Recognition of a PilZ domain-containing protein by a helical minibinder

The starting design is a 65-residue minibinder that lays its third and fourth helices, and the loop between them, against strands and loops of a PilZ domain-containing protein from Bacillaceae. All structures and binding outcomes here are computed, and none rests on experiment.

Target sequence: MRFKRQEAFRYQFGQPLPCTFRIVRIDNKEIESDKGAAEIHDISPRGMRIKTSLDIPPRPRDIQIEVTFMLNDVEFSFIGTLVWQRKTTGDYYYGLQLLLSFQQEEILIREIKRYAVLHNSRQRP

Starting design: MEAEEFLNLSKEEREKFFKKLAEELEKKGKDTSDVKIFYLIFRGPKNSELQKKIYEWFMKEIEKQ

Co-folded model of the target and the binder:
């Protein structure tokens, strides 16, 4: 049985991690869009919270974006669905739901743990 | 506006087009979410068959409102 328990593992970045994104699907239509800049504030195998100045209403349309980022010199490119939007002063936060393969999840968890060790040992008062 | 004409607009002209379209929809009490999304798709000048198809699709969706 390949049904593994989800780790309750969500990593909050001390400094938000830079990423790029582009819209890749609206409802059932494939899309070609320019890249947008964003920052990843937390991440898990199930999702991420990103911040950008761009207004991307997550409803009524189903919006999928491709997010590309580097973690420990490993490049990740995930497709996820926008789930929620929260407006703040000058920016927007988005909840992004990810659907990772088993291999993608294993690599992501490995690199997050490496990153956390390297950066938690560097935190100083 | 026809797709060819739109695809020849500059970035600034496209921004004005979408702003005006959103204002017109607001005056009619219609939702502007589609305009915001498609503005992001069309922010820069692109001239491709996919861009033309997306623009034509978008304008049909707006007309349904």
């Amino acid at each position: 049985m390949r049904f593994k328990r989800q780790e309750a593992f969500r990593y909050q970045f001390g400094q938000p991690l830079p990423c790029t994104f582009r819209i890749v699907r609206i409802d059932n239509k494939e899309i070609e869009s320019d890249k947008g800049a964003a920052e990843i504030h937390d991440i898990s195998p199930r999702g991420m919270r990103i911040k950008t100045s761009l207004d991307i209403p997550p409803r009524p349309r189903d919006i999928q974006i491709e997010v590309t980022f580097m973690l420990n010199d490993v490049e990740f490119s995930f497709i996820g669905t926008l789930v929620w939007q929260r407006k703040t002063t000058g920016d927007y936060y988005y909840g992004l739901q990810l659907l990772l393969s088993f291999q993608q999840e294993e690599i992501l968890i490995r690199e997050i743990k490496r990153y956390a060790v390297l950066h938690n040992s560097r935190q100083r008062p | 506006m026809e797709a060819e004409e739109f695809l020849n607009l500059s970035k600034e002209e496209r921004e004005k087009f979408f702003k005006k379209l959103a204002e017109e929809l607001e005056k009619k009490g219609k939702d502007t979410s589609d305009v915001k999304i498609f503005y992001l798709i069309f922010r820069g000048p692109k001239n491709s068959e996919l861009q033309k198809k997306i623009y034509e699709w978008f304008m049909k969706e707006i007309e349904k409102q």

On helix 3, binder Ile37 sits among target Ile26, Pro57, Arg61 and Ile63, binder Leu40 meets target Ile23, Leu54 and Ile56, and binder Ile41 rests on target Ile31. From helix 4, Ile54 also touches target Ile31, while Trp57 covers target Ile26 and Lys29. Around this largely nonpolar patch, salt bridges join binder Asp34 and Glu61 to target Arg61, binder Lys36 to target Asp55, and binder Lys46 to target Asp34.

Each design is made from, and compared with, the best one so far, called the parent sequence.

1. Predicted binding after p.Trp57Lys is worse than that of the parent sequence, which is retained. The tryptophan on helix 4 spreads its ring over target Ile26 and Lys29, whereas the lysine variant cannot be placed reliably on the target. A thin, flexible side chain probably covers this surface poorly, and it would bring a positive charge near target Lys29.

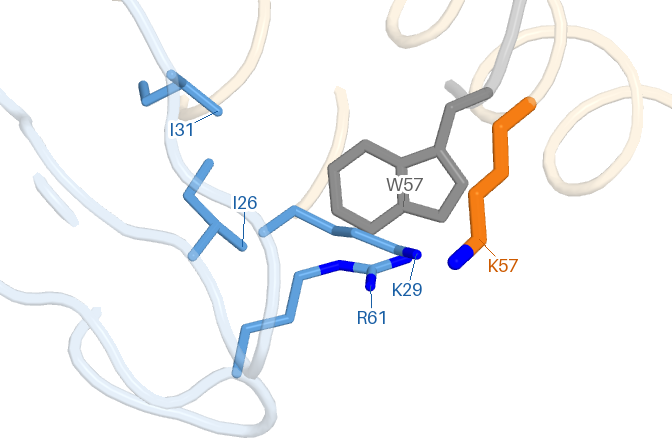
The p.Trp57Lys mutation, with the old side chain in gray, the new one in orange, and target Ile26, Lys29, Ile31 and Arg61 in blue. Here and below, any dashes link polar atoms that lie close in one sampled model; some don't hold up in repeat predictions, and the text doesn't count them.

2. Following p.Ile41Met/p.Arg43Leu/p.Glu61Gln, the modelled complex shows impaired binding, and the mutations are dropped. In the parent sequence, Ile41 touches target Ile31, Arg43 only grazes target Asp34 and Leu54, and Glu61 pairs with target Arg61. The variant has no dependable binding geometry. Glutamine cannot keep the salt bridge and methionine may be too long, but their effects cannot be separated.

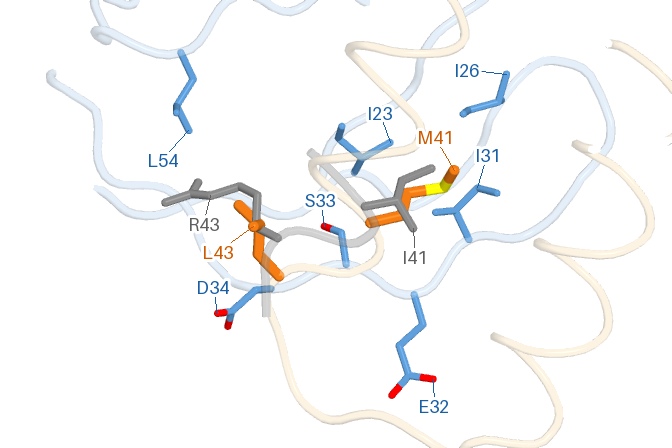
The p.Ile41Met/p.Arg43Leu mutations beside target Ile26, Ile31, Asp34 and Leu54.

3. The affinity predicted for p.Asp34Glu/p.Ile37Arg/p.Arg43Glu trails that of the parent sequence by a wide margin. All these mutations fall on helix 3, and the variant's position on the target is uncertain. Arginine at binder position 37 would put a charge against target Ile26 and Ile63, a plausible cost. Lengthening binder Asp34, which pairs with target Arg61, or reversing the charge of binder Arg43 may also contribute. None is kept.

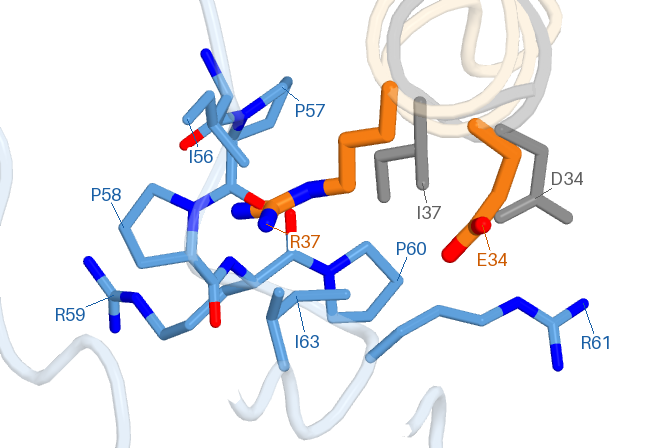
The p.Asp34Glu/p.Ile37Arg mutations, overlaid on the parent's pose, with target Pro57, Arg61 and Ile63.

4. With p.Lys36His/p.Ile41Asn/p.Gln51Ile, the binder's computed hold on the target is far looser, so the parent sequence stands. No trustworthy complex emerges. Histidine is mostly uncharged and would be a poor substitute in the salt bridge to target Asp55, asparagine offers a polar amide to target Ile31, and an isoleucine side chain cannot make the hydrogen bond from binder Gln51 to the backbone of target Glu32. Any of these could matter.

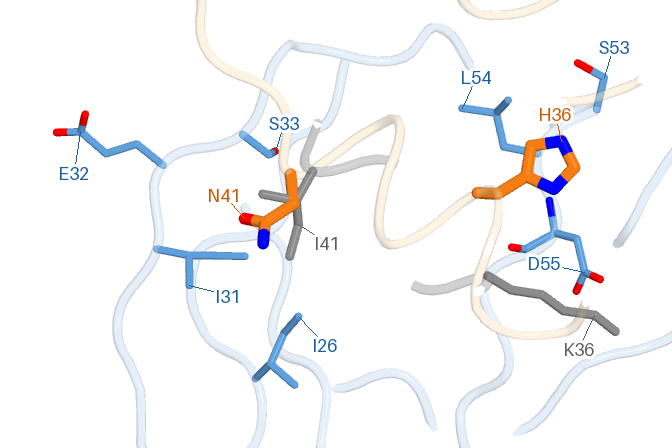
The p.Lys36His/p.Ile41Asn mutations with target Ile26, Ile31, Leu54 and Asp55.

5. The p.Leu40Lys/p.Ile41Leu/p.Arg43Lys variant is expected to lose much of its affinity and is set aside. Binder Leu40 ordinarily lies against target Ile23, Leu54 and Ile56, where a lysine would have to shed water with little compensation. This is a likely explanation, but the variant has no well-defined placement, and the milder mutations further along helix 3 may share the responsibility.

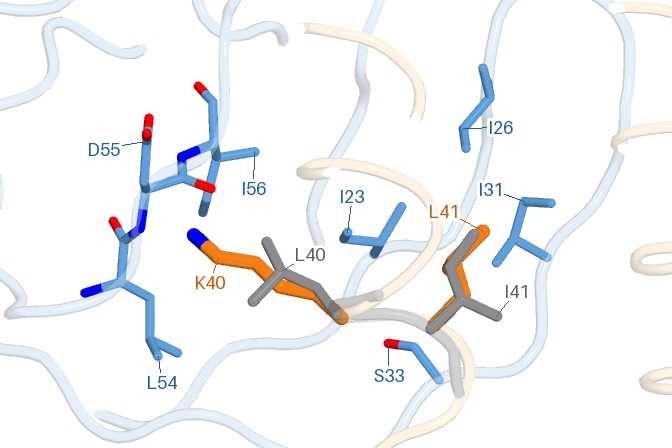
The p.Leu40Lys/p.Ile41Leu mutations, superimposed on the parent's pose, with target Ile23, Ile31, Leu54 and Ile56.

6. The predicted effect of p.Ile37Ala on binding, judged against the parent sequence, is a large reduction. Isoleucine reaches target Ile26, Pro57, Arg61 and Ile63, and with only a methyl group in its place the binder no longer docks convincingly. Nonpolar character alone seems insufficient here, as the side chain probably also has to fill the space. Alanine is not adopted.

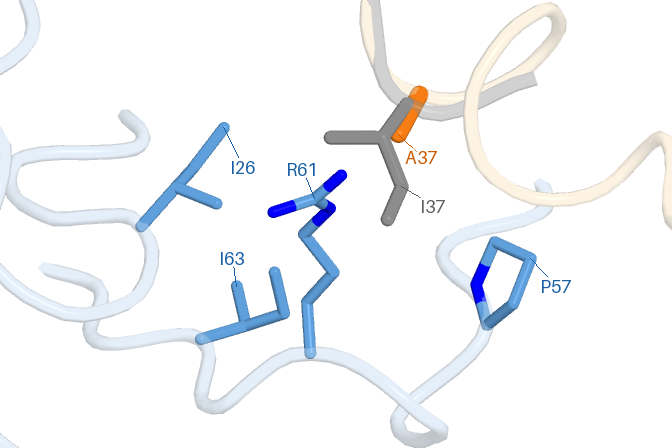
The p.Ile37Ala mutation, laid onto the parent's pose, among target Ile26, Pro57, Arg61 and Ile63.

7. Predicted binding after p.Ile37Leu is better than that of the parent sequence, and this design takes its place. Leucine keeps the contacts with target Ile26 and Ile63 but gives up those with Pro57 and Arg61, while binder Ile41 now reaches target Ile26. Since the two isomers have the same volume, the gain probably comes from shape. Moving the branch one carbon outward may let helix 3 settle more comfortably on the target's isoleucines.

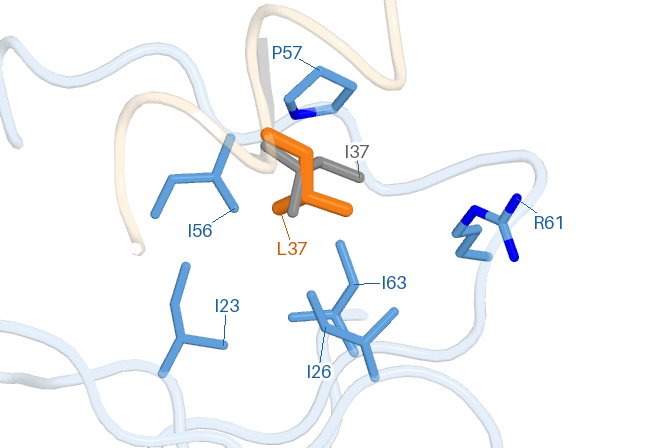
The p.Ile37Leu mutation with target Ile26, Pro57, Arg61 and Ile63.

8. Following p.Leu37Met, the modelled complex shows severely impaired binding, and leucine stays. Its packing against target Ile26 and Ile63 gives way to an arrangement too uncertain to interpret. Methionine is similar in bulk and also nonpolar, but it is unbranched and more flexible, which suggests that this site prefers a compact, branched side chain.

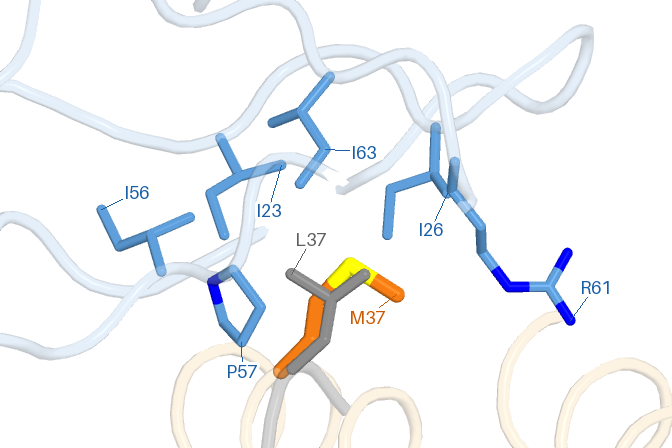
The p.Leu37Met mutation among target Ile23, Ile26, Ile56 and Ile63.

9. The computed affinity conferred by p.Ile54Met roughly equals that of the parent sequence, which is kept. On helix 4, methionine preserves the contact with target Ile31 and adds target Glu32. Elsewhere, binder Leu40 leaves target Ile23, and binder Arg43 loses a hydrogen bond that the parent makes to the backbone of target Lys35. The gain and losses may simply cancel.

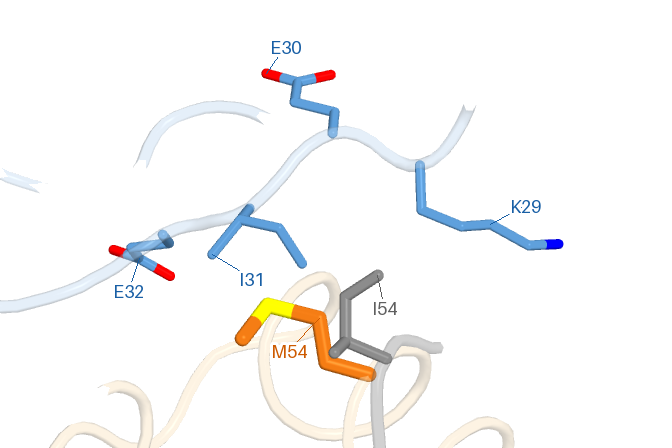
The p.Ile54Met mutation beside target Lys29, Glu30, Ile31 and Glu32.

10. With p.Lys46Tyr/p.Ser48Lys/p.Ile54His, the predicted hold on the target is looser, and the design is discarded. In the binder's loop, Tyr46 leans on target Glu32 as lysine does in the parent sequence, but Lys48 loses serine's hydrogen bond to that residue. Binder His54 touches target Ile31 and Glu32, and binder Phe38 gains target Ile26. However, binder Arg43 and Gln51 no longer bond to the target backbone at Lys35 and Glu32. The lost hydrogen bonds may outweigh the added packing, though no single mutation can be blamed.

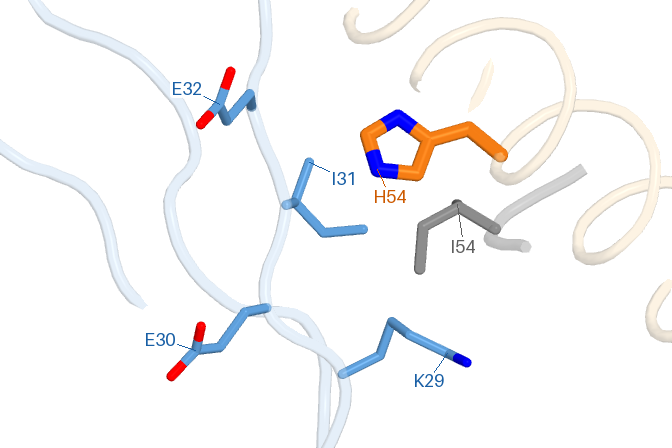
The p.Ile54His mutation beside target Lys29, Glu30, Ile31 and Glu32.

11. The p.Glu61Arg variant is predicted to lose affinity and is not carried forward. The helix 4 glutamate forms a salt bridge with target Arg61. Its replacement pairs with target Asp27 instead, but remains close to the positive charge of that target arginine. Binder Ser33 gains a hydrogen bond to target Arg61, while binder Ile41 and Lys46 lose their packing against target Ile26 and Glu32, respectively. The new bonds apparently do not repay the repulsion and lost contacts.

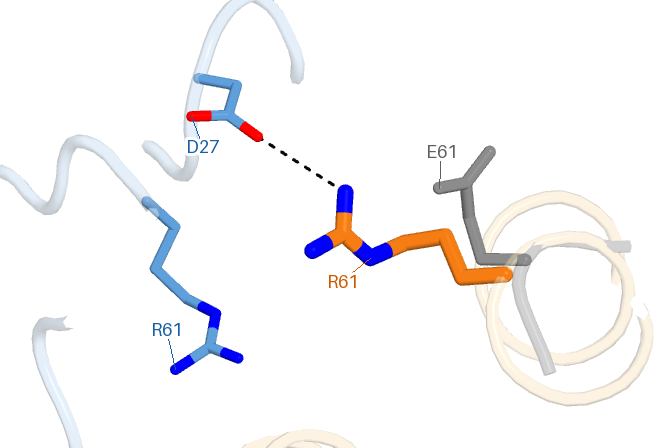
The binder mutation p.Glu61Arg with target Asp27 and Arg61.

12. The computed effect of p.Pro45Ser/p.Lys46Arg/p.Ile54Met on binding is a large reduction, leaving the parent sequence in place. The variant finds no reliable orientation. Because p.Ile54Met alone is about neutral, suspicion falls on the loop mutations or on the combination. Binder Pro45 makes no lasting target contact but may stiffen the loop, and arginine may fit against target Glu32 less well than binder Lys46 does.

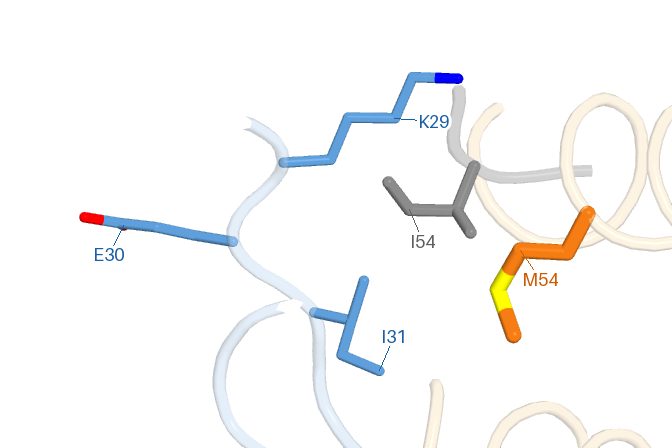
The p.Ile54Met mutation with target Lys29, Glu30 and Ile31.

13. Modelled binding after p.Ile41Phe is worse than that of the parent sequence, so phenylalanine is rejected. The ring retains isoleucine's contacts with target Ile26 and Ile31 and extends to target Ile23 and Ser33. Yet binder Leu40 parts from target Ile23, binder Lys46 stops packing against target Glu32, and binder Arg43 loses its bond to the backbone of target Lys35. The larger side chain seems to win its contacts at its neighbours' expense.

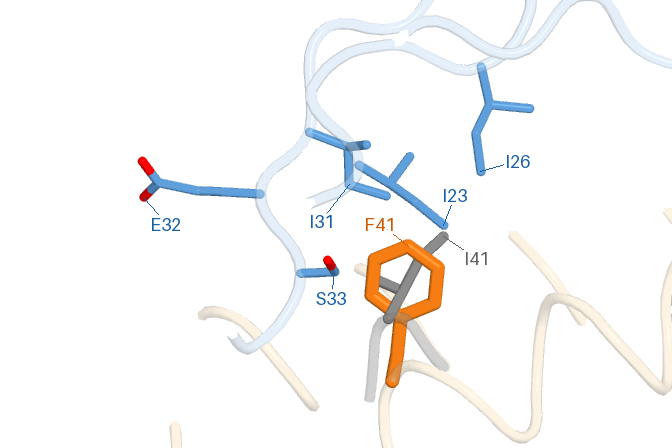
The p.Ile41Phe mutation among target Ile23, Ile26, Ile31 and Ser33.

14. Following p.Leu37Ser/p.Ser48Glu/p.Glu61Tyr, the complex shows greatly impaired binding in the prediction, with no credible docking arrangement. Serine would withdraw nonpolar bulk from target Ile26 and Ile63, glutamate would confront target Glu32 with a like charge, and tyrosine cannot form the salt bridge to target Arg61. Each is a plausible liability, and the parent sequence is unchanged.

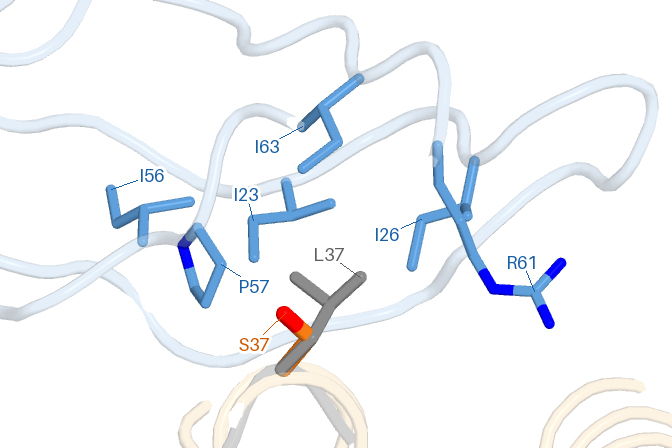
The p.Leu37Ser mutation, overlaid on the parent's pose, with target Ile26, Pro57, Arg61 and Ile63.

15. The affinity predicted for p.Ile41Val far exceeds that of the parent sequence, and this design becomes the new parent. Valine, shorter by one carbon, stays on target Ile31 but releases target Ile26, which binder Phe38 now touches. Trimming the side chain may relieve crowding under helix 3, although this modest exchange of contacts does not fully explain so large a gain.

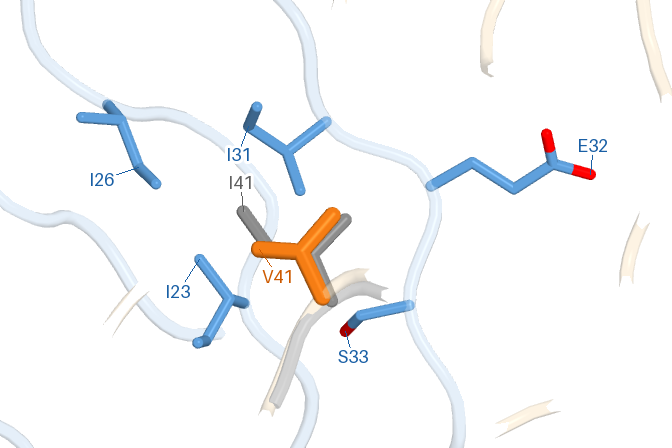
The p.Ile41Val mutation among target Ile23, Ile26, Ile31 and Ser33.

16. With p.Lys36Ile/p.Leu40Ser/p.Trp57Phe, the expected hold on the target is far looser, and none of the mutations is retained. The variant cannot be positioned with confidence. Isoleucine forfeits the salt bridge to target Asp55, serine is too small and polar to reproduce leucine's packing against target Ile23 and Ile56, and phenylalanine offers less ring surface to target Ile26 and Lys29. Their individual costs are unknown.

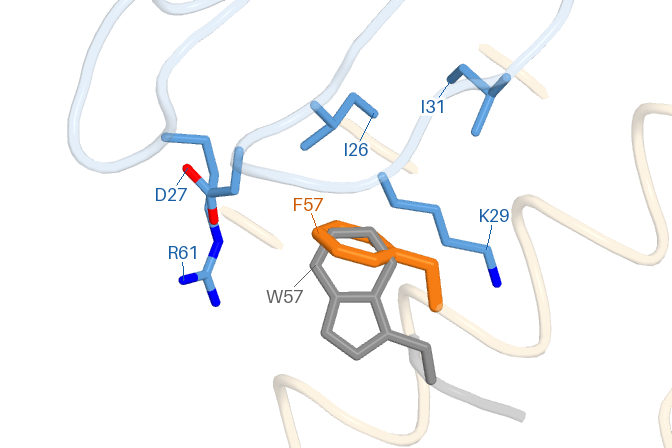
The p.Trp57Phe mutation with target Ile26, Asp27, Lys29 and Ile31.

17. The p.Leu25Met/p.Thr32Ile/p.Tyr55Phe variant is predicted to gain affinity and replaces the parent sequence. These binder positions lie in helix 2, the loop before helix 3, and helix 4, respectively. None touches the target steadily before or after mutation, so the contacts do not explain the result. An effect on the binder's own packing is possible, but no mutation can be credited individually.

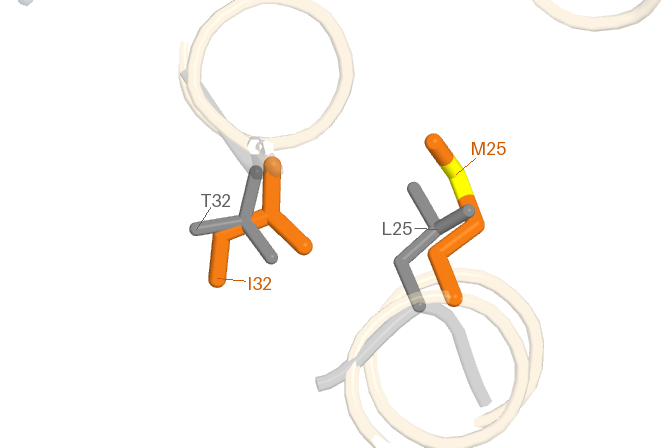
The binder mutations p.Leu25Met/p.Thr32Ile, with no target residue near enough to be drawn.

Design 17 is the best overall, with predicted binding far better than that of the starting design and a confidently modelled interface. It carries p.Leu25Met/p.Thr32Ile/p.Ile37Leu/p.Ile41Val/p.Tyr55Phe.

Final design: MEAEEFLNLSKEEREKFFKKLAEEMEKKGKDISDVKLFYLVFRGPKNSELQKKIFEWFMKEIEKQ

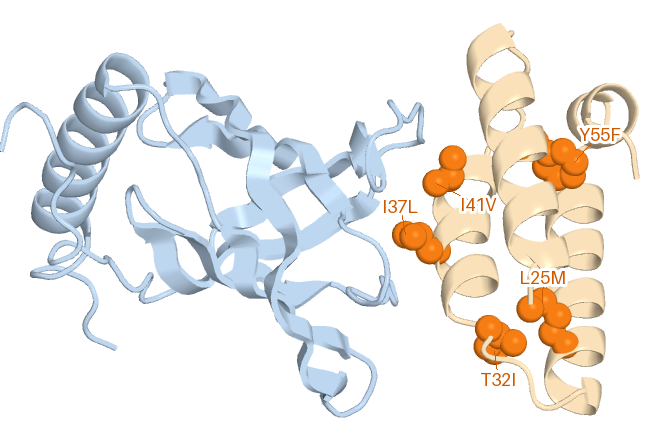
The whole final complex, with the target in pale blue, the binder in pale orange, and side chains that differ from the start as orange spheres.

The predictions favor a binder that matches the target's isoleucine-rich patch closely in shape. At binder position 37, facing target Ile26 and Ile63, leucine does better than isoleucine, while alanine and methionine do very poorly. At position 41, over target Ile31, small size is preferred: valine surpasses isoleucine, and phenylalanine falls behind despite touching more of the target. Binder Phe38, Leu40, Ile54 and Trp57 complete the nonpolar face. Position 54 tolerates methionine, whereas position 57 favors tryptophan's broad ring over lysine.

At the rim, the predictions favor an acidic side chain at binder position 61, opposite target Arg61. The best design also keeps salt bridges from binder Asp34, Lys36 and Lys46 to target Arg61, Asp55 and Asp34, respectively, and hydrogen bonds from binder Arg43 to target Lys35 and from binder Ser48 and Gln51 to target Glu32. Support for these comes only from combined mutations, as does the case for Leu40. The features to avoid, on this computed evidence, are charged or small polar side chains on the nonpolar face, a positive charge beside target Arg61, and added bulk that displaces neighbouring contacts.